# Fitting a nanobody to bacterial guanylate kinase

An aspartate on a helix of bacterial guanylate kinase, our target, lies against the first binding loop of a nanobody and hydrogen-bonds to its backbone. Every structure, gain, loss and tie described here is computed rather than measured.

Target sequence: MKGIPYIVSAPSGAGKSTLCNMAVDFFSDLRHSISYTTRPPRQGEINGVEYHFIDGPAFERMAKTGEFLEYAGVHGKRYGTSGKDLEMLLAAGKSAMLDIDVQGAASIKKTLSNAVYIFILPPSLEVCEQRLIKRGKDNPEDIKRRVAAAREEINNASGYDYIIINDDLVAAFEKLKAIIIAESSKRERMAEKVNKAFGINVK

Starting nanobody: QLQLVESGGGLVQAGGSMRLSCAASGSFIRGKRGWHRQAPGKQRELVAAIHFDKTYYDDSVKGRFTISRDNTKNTVYLQMNSLKVEDTAVYYCARVEREHMDSEYYWGQGTQVTVSS

This is the structural model for those sequences.
Amino acid sequence: MKGIPYIVSAPSGAGKSTLCNMAVDFFSDLRHSISYTTRPPRQGEINGVEYHFIDGPAFERMAKTGEFLEYAGVHGKRYGTSGKDLEMLLAAGKSAMLDIDVQGAASIKKTLSNAVYIFILPPSLEVCEQRLIKRGKDNPEDIKRRVAAAREEINNASGYDYIIINDDLVAAFEKLKAIIIAESSKRERMAEKVNKAFGINVK
Amino acid sequence: QLQLVESGGGLVQAGGSMRLSCAASGSFIRGKRGWHRQAPGKQRELVAAIHFDKTYYDDSVKGRFTISRDNTKNTVYLQMNSLKVEDTAVYYCARVEREHMDSEYYWGQGTQVTVSS
Repeated sequence: MKGIPYIVSAPSGAGKSTLCNMAVDFFSDLRHSISYTTRPPRQGEINGVEYHFIDGPAFERMAKTGEFLEYAGVHGKRYGTSGKDLEMLLAAGKSAMLDIDVQGAASIKKTLSNAVYIFILPPSLEVCEQRLIKRGKDNPEDIKRRVAAAREEINNASGYDYIIINDDLVAAFEKLKAIIIAESSKRERMAEKVNKAFGINVK
Repeated sequence: QLQLVESGGGLVQAGGSMRLSCAASGSFIRGKRGWHRQAPGKQRELVAAIHFDKTYYDDSVKGRFTISRDNTKNTVYLQMNSLKVEDTAVYYCARVEREHMDSEYYWGQGTQVTVSS
């Protein structure tokens, strides 16, 4: 049975990474999608684990030949999601967790119509800000910028199949689990298995 | 809050063996876990890592060190055999979380390993 791509987006401070990591731990057939990047590996990073680390010319070649479902630049470095890598993962029966911003998700939606789109929200922008402050990784100006960006991203929630408010982590994870379990049981996803097992033609 | 607790360090003679343990709290049990070391005056360097079913080793420790994990205890181990004086360092366990366009490293407090000649 072909795996399911899950597109997960969230403003900064929503707890997306924690929830996605918990899902990958819980579901044996779920993996993170490994992005391509032109940034060099940091000390201790391993090619094919954190990212596929490639040079600029290789990235441009992949972009030009349509290899990426989406790609973007950040601080002079490029990041992209390979459509071929995703299809290979799904064909092997593994579902994929794709951590993608709202712009990337909009781009992918044009070419990946049977993906499941999940938006994760903090309870409020105030809580989002407090979580960023408590994390201690950003100066005050960066936090202000991230909160403003979060406000803009939240306006894009209408394009998603599911919304999870992450107030209590355990409760939010139960909702994420429920979505993944339910999607794997949809009639159209089960049809091939059922038709083969019972010799019928469920659509 | 994610916490990492190393144990098992100490003094050992060259040629000896030692096993380090790193217990972690939190999620992403099957994610990348690793051991890094920092000798005096040197930069912290990756020694070994495990990610799902795959292991990775620095060339200086291949064949001598083995990383493994017990997912039921959320614990990662480093078995160090045939220890050399140059293995002397503070050993840190690490956990990597994926963040948007970056990787986030969480470190333990470190455990001293001293290999005497």

Numbering runs sequentially along each chain, without an antibody scheme. The aspartate is the target's Asp25, and the site also includes a target loop running from Arg42 to Tyr51. The binder's own loops are CDR1, CDR2 and CDR3. Each candidate is built from and compared with the working design, the best one so far.

## 1. Y105F

Problem: Is binding to the target preserved, improved, or reduced following Y105F?

Solution: Improved, the prediction says. In CDR3, Tyr105 hydrogen-bonds to the backbone of target Gly44, whereas Phe105 rests against Gly44 and Glu45. A plain ring may fit this loop more comfortably. The replacement is kept.

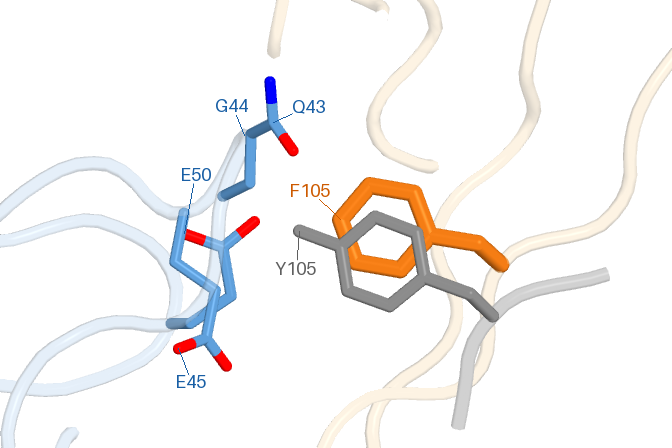
Y105F, with the old side chain gray, the new one orange, and target Gln43, Gly44, Glu45 and Glu50 blue. The close-ups each come from a single predicted structure, whose polar contacts are dashed; the discussion ignores those that don't recur across predictions.

## 2. S27A, R30K, Y56F, M101Y

Problem: Do S27A, R30K, Y56F and M101Y together rate as positive, negative, or null for predicted affinity?

Solution: Positive, most likely. In CDR3, Tyr101 keeps methionine's packing against target Val74 and Tyr79 and adds a hydrogen bond to target Asp101. In CDR1, Ala27 meets target Asn21 and Met22, while Lys30 stays on Asp25. Phe56 in CDR2 covers target Ile46 and Val49, as tyrosine does. No replacement can be credited alone, and all four carry forward.

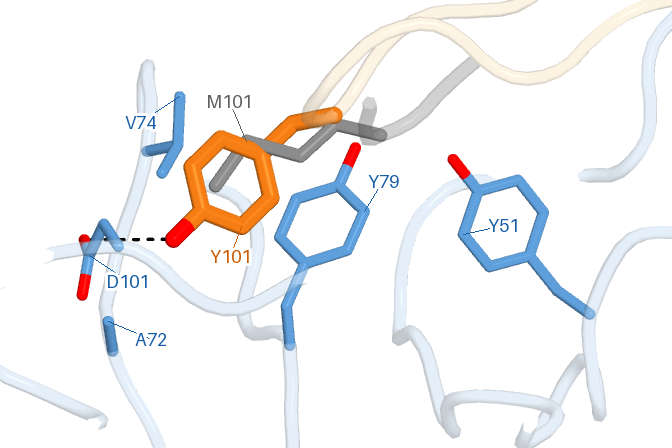
M101Y beside target Val74, Tyr79 and Asp101.

## 3. K32A

Problem: Following K32A, how does the binder compare with the working design?

Solution: It is predicted to bind worse. Lys32 in CDR1 forms a salt bridge with target Glu50, bonds to the Gly44 backbone and lies along Ile46 and Val49. Alanine only grazes this loop, presumably lacking both reach and charge. Lys32 stays.

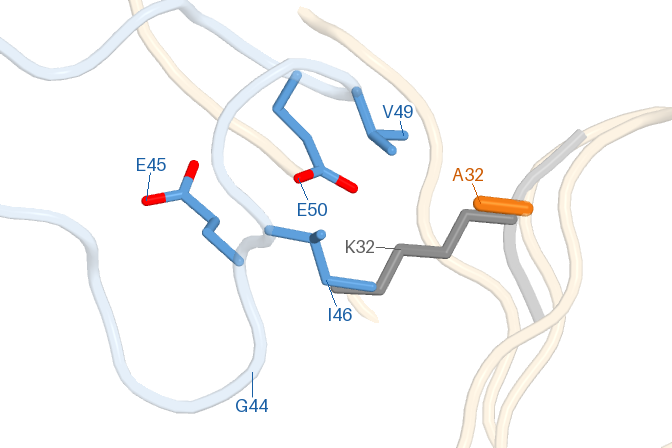
K32A with target Gly44, Ile46, Val49 and Glu50.

## 4. H100Q

Problem: Would H100Q disrupt binding to the target?

Solution: No, modelled binding looks undisturbed. His100 in CDR3 makes only glancing contact, while Gln100 hydrogen-bonds to target Lys16, Tyr51 and Asp99. Some CDR1 packing is lost, which may offset these gains. The working design is unchanged.

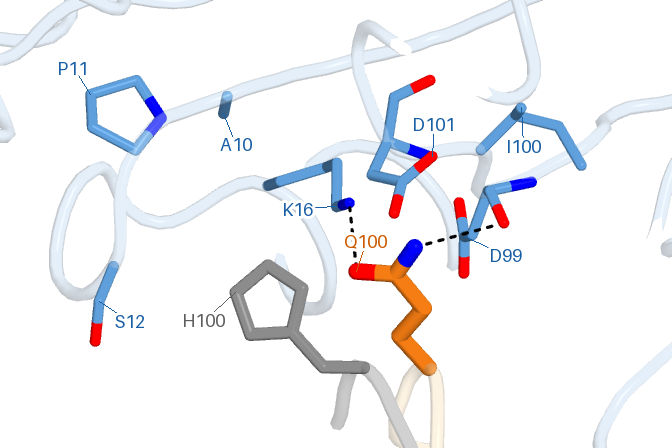
H100Q near target Ser12, Lys16 and Asp99.

## 5. F105N

Problem: What verdict describes the predicted binding consequence of F105N?

Solution: Decline, and a steep one. No reliable pose emerges, so the new contacts are unknown. Small, polar asparagine probably cannot replace the ring's broad contact with target Gly44 and Glu45. Phe105 stays.

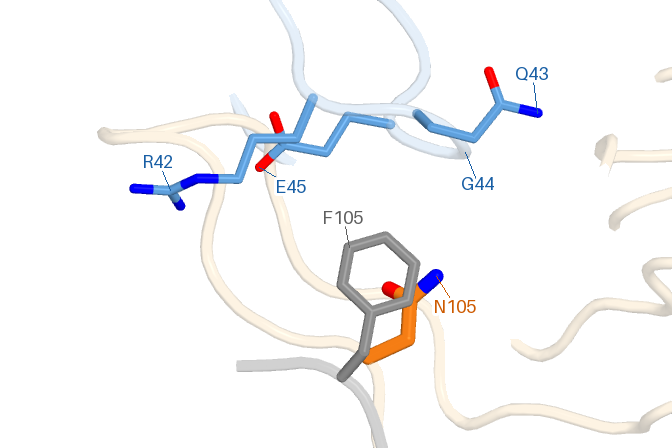
F105N laid onto the earlier design's pose, by target Arg42 to Glu45.

## 6. E99Y, F105Y

Problem: Is binding preserved, improved, or reduced following E99Y and F105Y?

Solution: Preserved, by computation. In CDR3, Tyr99 leans on target Ser17, which Glu99 hardly reaches. Tyr105 touches target Glu45 and hydrogen-bonds to Glu50. Since candidate 1 favors phenylalanine at 105, Tyr99 may be compensating. Neither is kept.

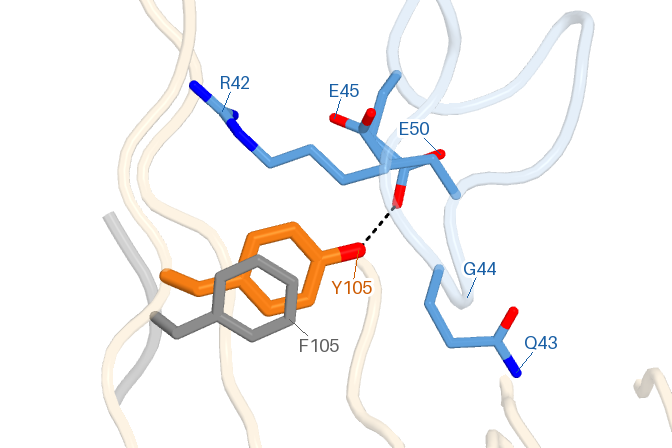
F105Y beside target Gly44, Glu45 and Glu50.

## 7. F28I

Problem: Is F28I positive, negative, or null for predicted affinity?

Solution: Null, most likely. Phe28 in CDR1 sits against target Asn21, Val24 and His32, while Ile28 merely brushes Asp25. New contacts elsewhere, including a salt bridge from binder Arg95 to target Asp25, may make up the difference. Phe28 remains.

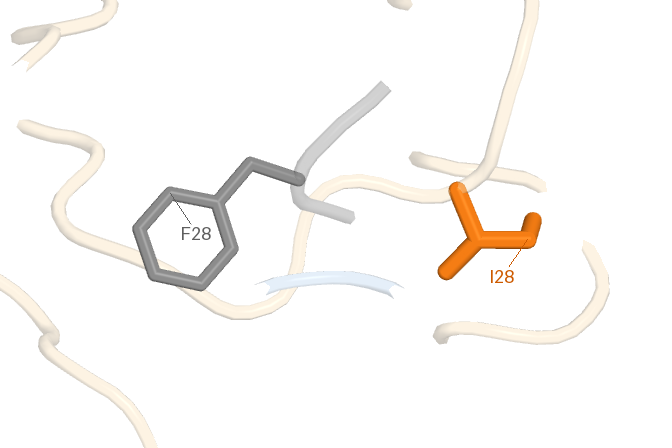
F28I with the old binder laid onto the new pose and no target residue close enough to draw.

## 8. K30R, F52D, E97V, Y101V

Problem: Following K30R, F52D, E97V and Y101V, how does the binder compare with the working design?

Solution: It is expected to bind worse. Binder Val101 still meets target Val74 and Tyr79 but loses the bond to target Asp101. In CDR2, Asp52 trades ring packing on target Arg31 for a salt bridge. Binder Arg30 and Val97 gain contact with target Ser28 and Asn21, respectively. The lost rings may outweigh these gains, though no cause is isolated. The set is dropped.

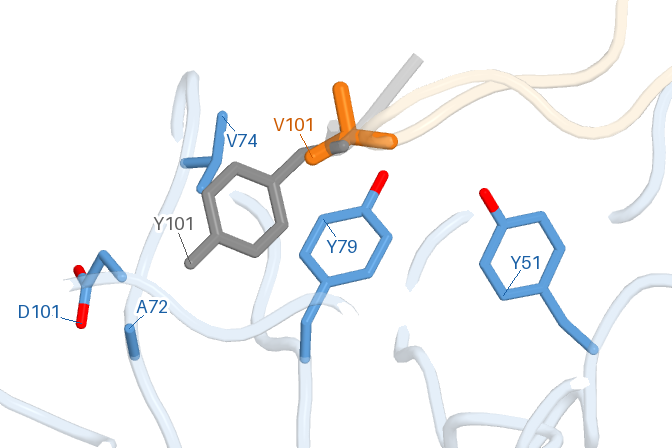
Y101V facing target Val74, Tyr79 and Asp101.

## 9. K32N, F52G, E99V, D102Y

Problem: Would K32N, F52G, E99V and D102Y disrupt binding?

Solution: Yes, predicted binding is severely disrupted. Binder Asn32 offers target Glu50 only a hydrogen bond, and binder Tyr102 gives up aspartate's salt bridge to target Arg42. The binder's Gly52 loses hold of target Arg31, while its position 99 remains marginal. Removing both charge pairs plausibly contributes, and nothing carries forward.

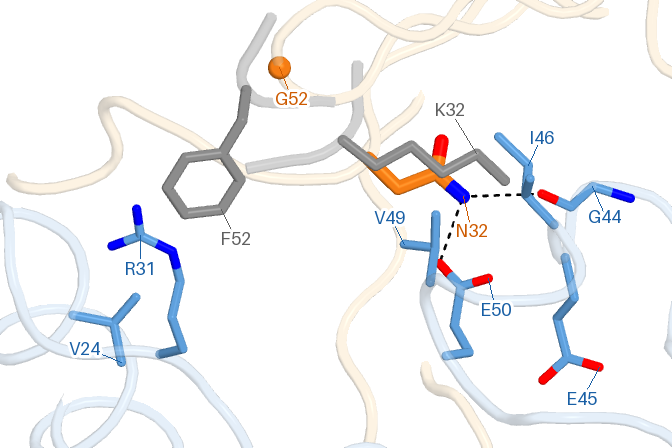
K32N and F52G with target Val24, Arg31, Ile46 and Glu50.

## 10. F56M, E97D

Problem: What is the computed effect of F56M with E97D on binding?

Solution: Decline, by a wide margin. Flexible methionine replaces the ring covering target Ile46 and Val49, and aspartate shortens a CDR3 side chain that only skims target Asn21. Losing the ring is a reasonable suspect, but there is no trustworthy pose to check. Both are set aside.

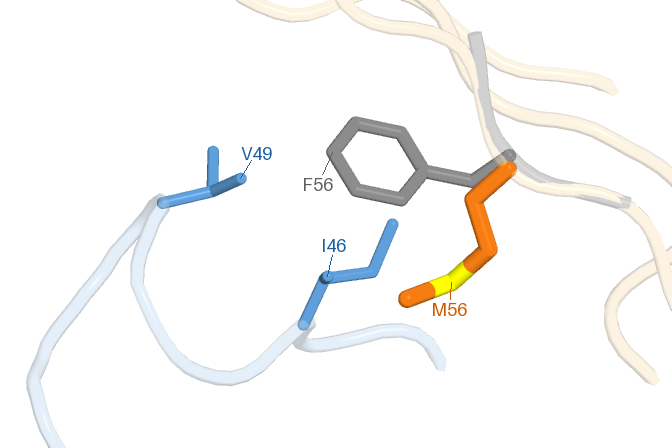
F56M laid onto the earlier design's pose, beside target Ile46 and Val49.

## 11. F52M, F56W, V96A, E99F

Problem: Is binding preserved, improved, or reduced following F52M, F56W, V96A and E99F?

Solution: Greatly reduced, in the prediction. The binder docks differently, with its Met52 and Ala96 losing the contacts to target Arg31 and Glu50. Its bulkier Trp56 leaves target Val49 for Gln43 and Gly44, and its Phe99 meets target His32. The combined changes in size may spoil the earlier fit. None is kept.

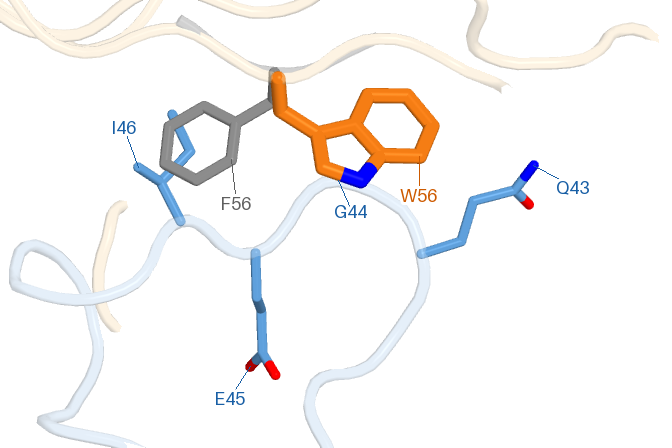
F56W by target Gln43 to Ile46, with the old binder laid onto the new pose.

## 12. G31L, H100Q

Problem: Do G31L and H100Q rate as positive, negative, or null for predicted affinity?

Solution: Positive, most likely. Gly31 in CDR1 has no lasting contact, whereas Leu31 nestles against target Asn21 and Asp25 and bonds to Asp25 through its backbone. Binder Gln100 again reaches target Lys16. Because H100Q alone is neutral, leucine's added surface probably makes the difference, although the two may cooperate. Both join the working design.

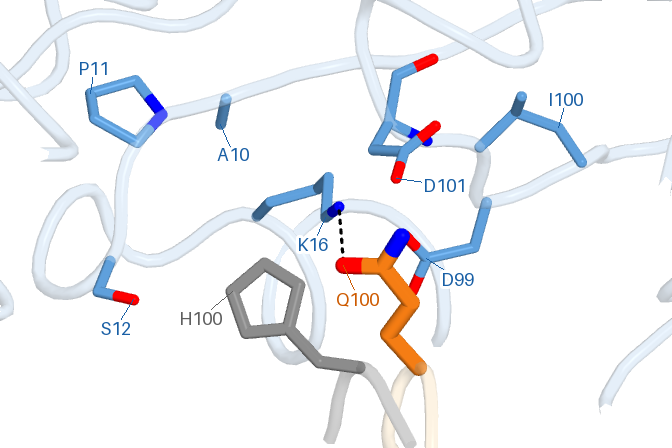
H100Q alongside target Ser12, Lys16 and Asp99.

## 13. E99Q

Problem: Following E99Q, how does the binder compare with the working design?

Solution: It is predicted to bind comparably. Either side chain at binder position 99 hydrogen-bonds to target Ser17, and the backbone bond to target Tyr51 persists. The charge therefore seems dispensable. Glu99 remains.

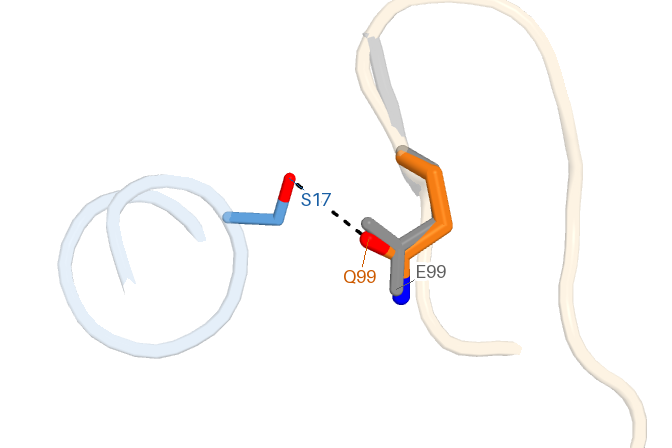
E99Q next to target Ser17.

## 14. K30Y, R98N, D102E, S103Y

Problem: Would K30Y, R98N, D102E and S103Y disrupt binding?

Solution: Yes, modelled binding falls sharply, with no dependable pose. In the working design, Lys30 lies on target Asp25, Arg98 reaches target His32, Ser33 and Ser35, Asp102 pairs with target Arg42, and Ser103 bonds to target Glu45. Changing reach or bulk could upset any of these. All four original residues stay.

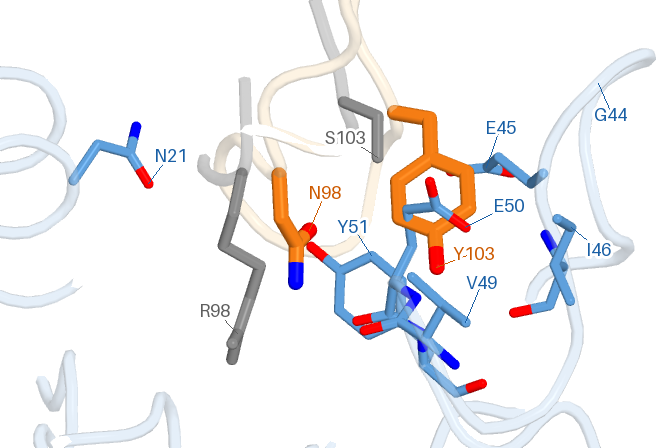
R98N and S103Y laid onto the earlier design's pose, near target Asn21, Glu45 and Tyr51.

## 15. F28L, F56Y, S103Q, F105Y

Problem: Which word sums up the predicted effect on binding of F28L, F56Y, S103Q and F105Y?

Solution: Decline, and a large one. The pose shifts: binder Leu28 moves toward target Thr18, binder Tyr56 leaves target Ile46 and Val49, and binder Tyr105 scarcely reaches the target. Gln103 still holds target Glu45, but CDR1 loses backbone bonds to target Asp25. Both tyrosines make good contacts in the starting design, so the combination may be responsible. It is dropped.

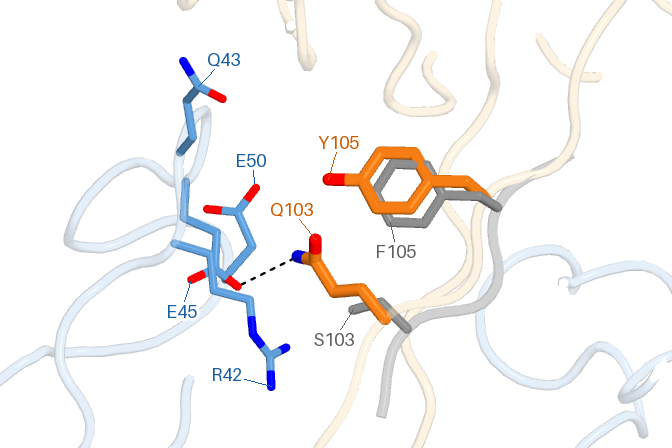
S103Q and F105Y near target Arg42, Gln43, Glu45 and Glu50, with the old binder laid onto the new pose.

## 16. K30R

Problem: Is binding preserved, improved, or reduced following K30R?

Solution: Preserved, as modelled. Binder Arg30 keeps its backbone bond to target Asp25 and exchanges lysine's packing for bonds to the target backbone at Asp25 and Phe26. Either long, basic side chain appears to serve, and Lys30 remains.

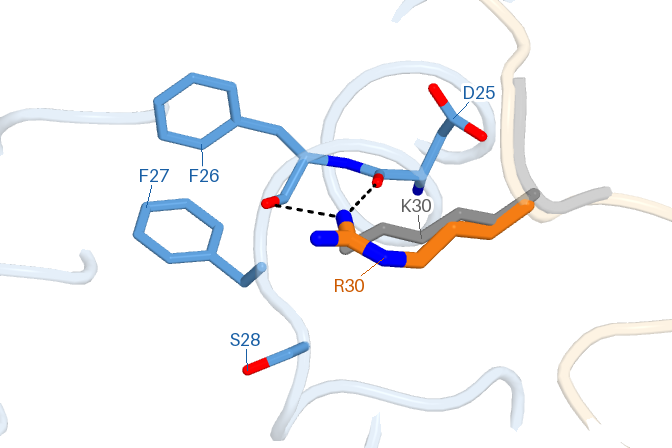
K30R beside target Asp25, Phe26 and Ser28.

## What this target wants

Candidate 12 is the best overall and is predicted to bind far better than the start. It carries S27A, R30K, G31L, Y56F, H100Q, M101Y and Y105F.

Final nanobody: QLQLVESGGGLVQAGGSMRLSCAASGAFIKLKRGWHRQAPGKQRELVAAIHFDKTFYDDSVKGRFTISRDNTKNTVYLQMNSLKVEDTAVYYCARVEREQYDSEFYWGQGTQVTVSS

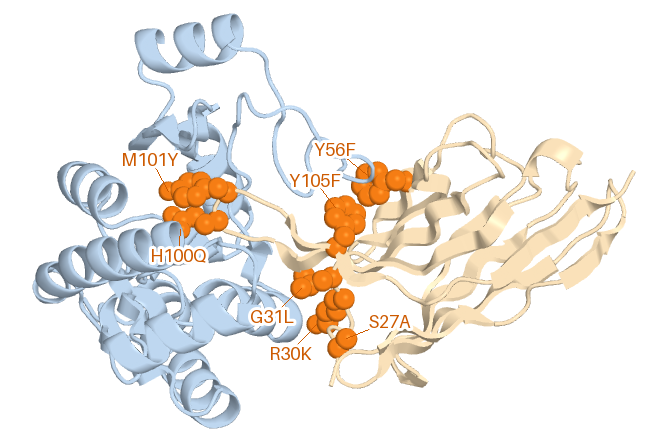
The final complex, with the target pale blue, the binder pale orange and side chains that differ from the start as orange spheres.

At the target's Asp25 helix, the predictions favor a CDR1 held by backbone hydrogen bonds, with leucine at binder position 31. On the target's Arg42 to Tyr51 loop, they favor complementary charges: binder Lys32 for Glu50 and, less directly tested, binder Asp102 for Arg42. They also favor plain rings there, with binder Phe105 on Gly44 and Glu45 and binder Phe56 over hydrophobic Ile46 and Val49. Support for the binder's Phe52, Phe56, Arg98 and Tyr101 comes only from grouped replacements, with Tyr101 offering both packing and a hydrogen bond.

Binder positions 28, 30, 99 and 100 tolerate the single replacements tried, and extra contacts alone do not ensure a predicted gain. The predictions disfavor trimming the binder's Lys32, putting a small polar residue at 105, and combinations that strip its salt bridges or pull its rings away from the target loop.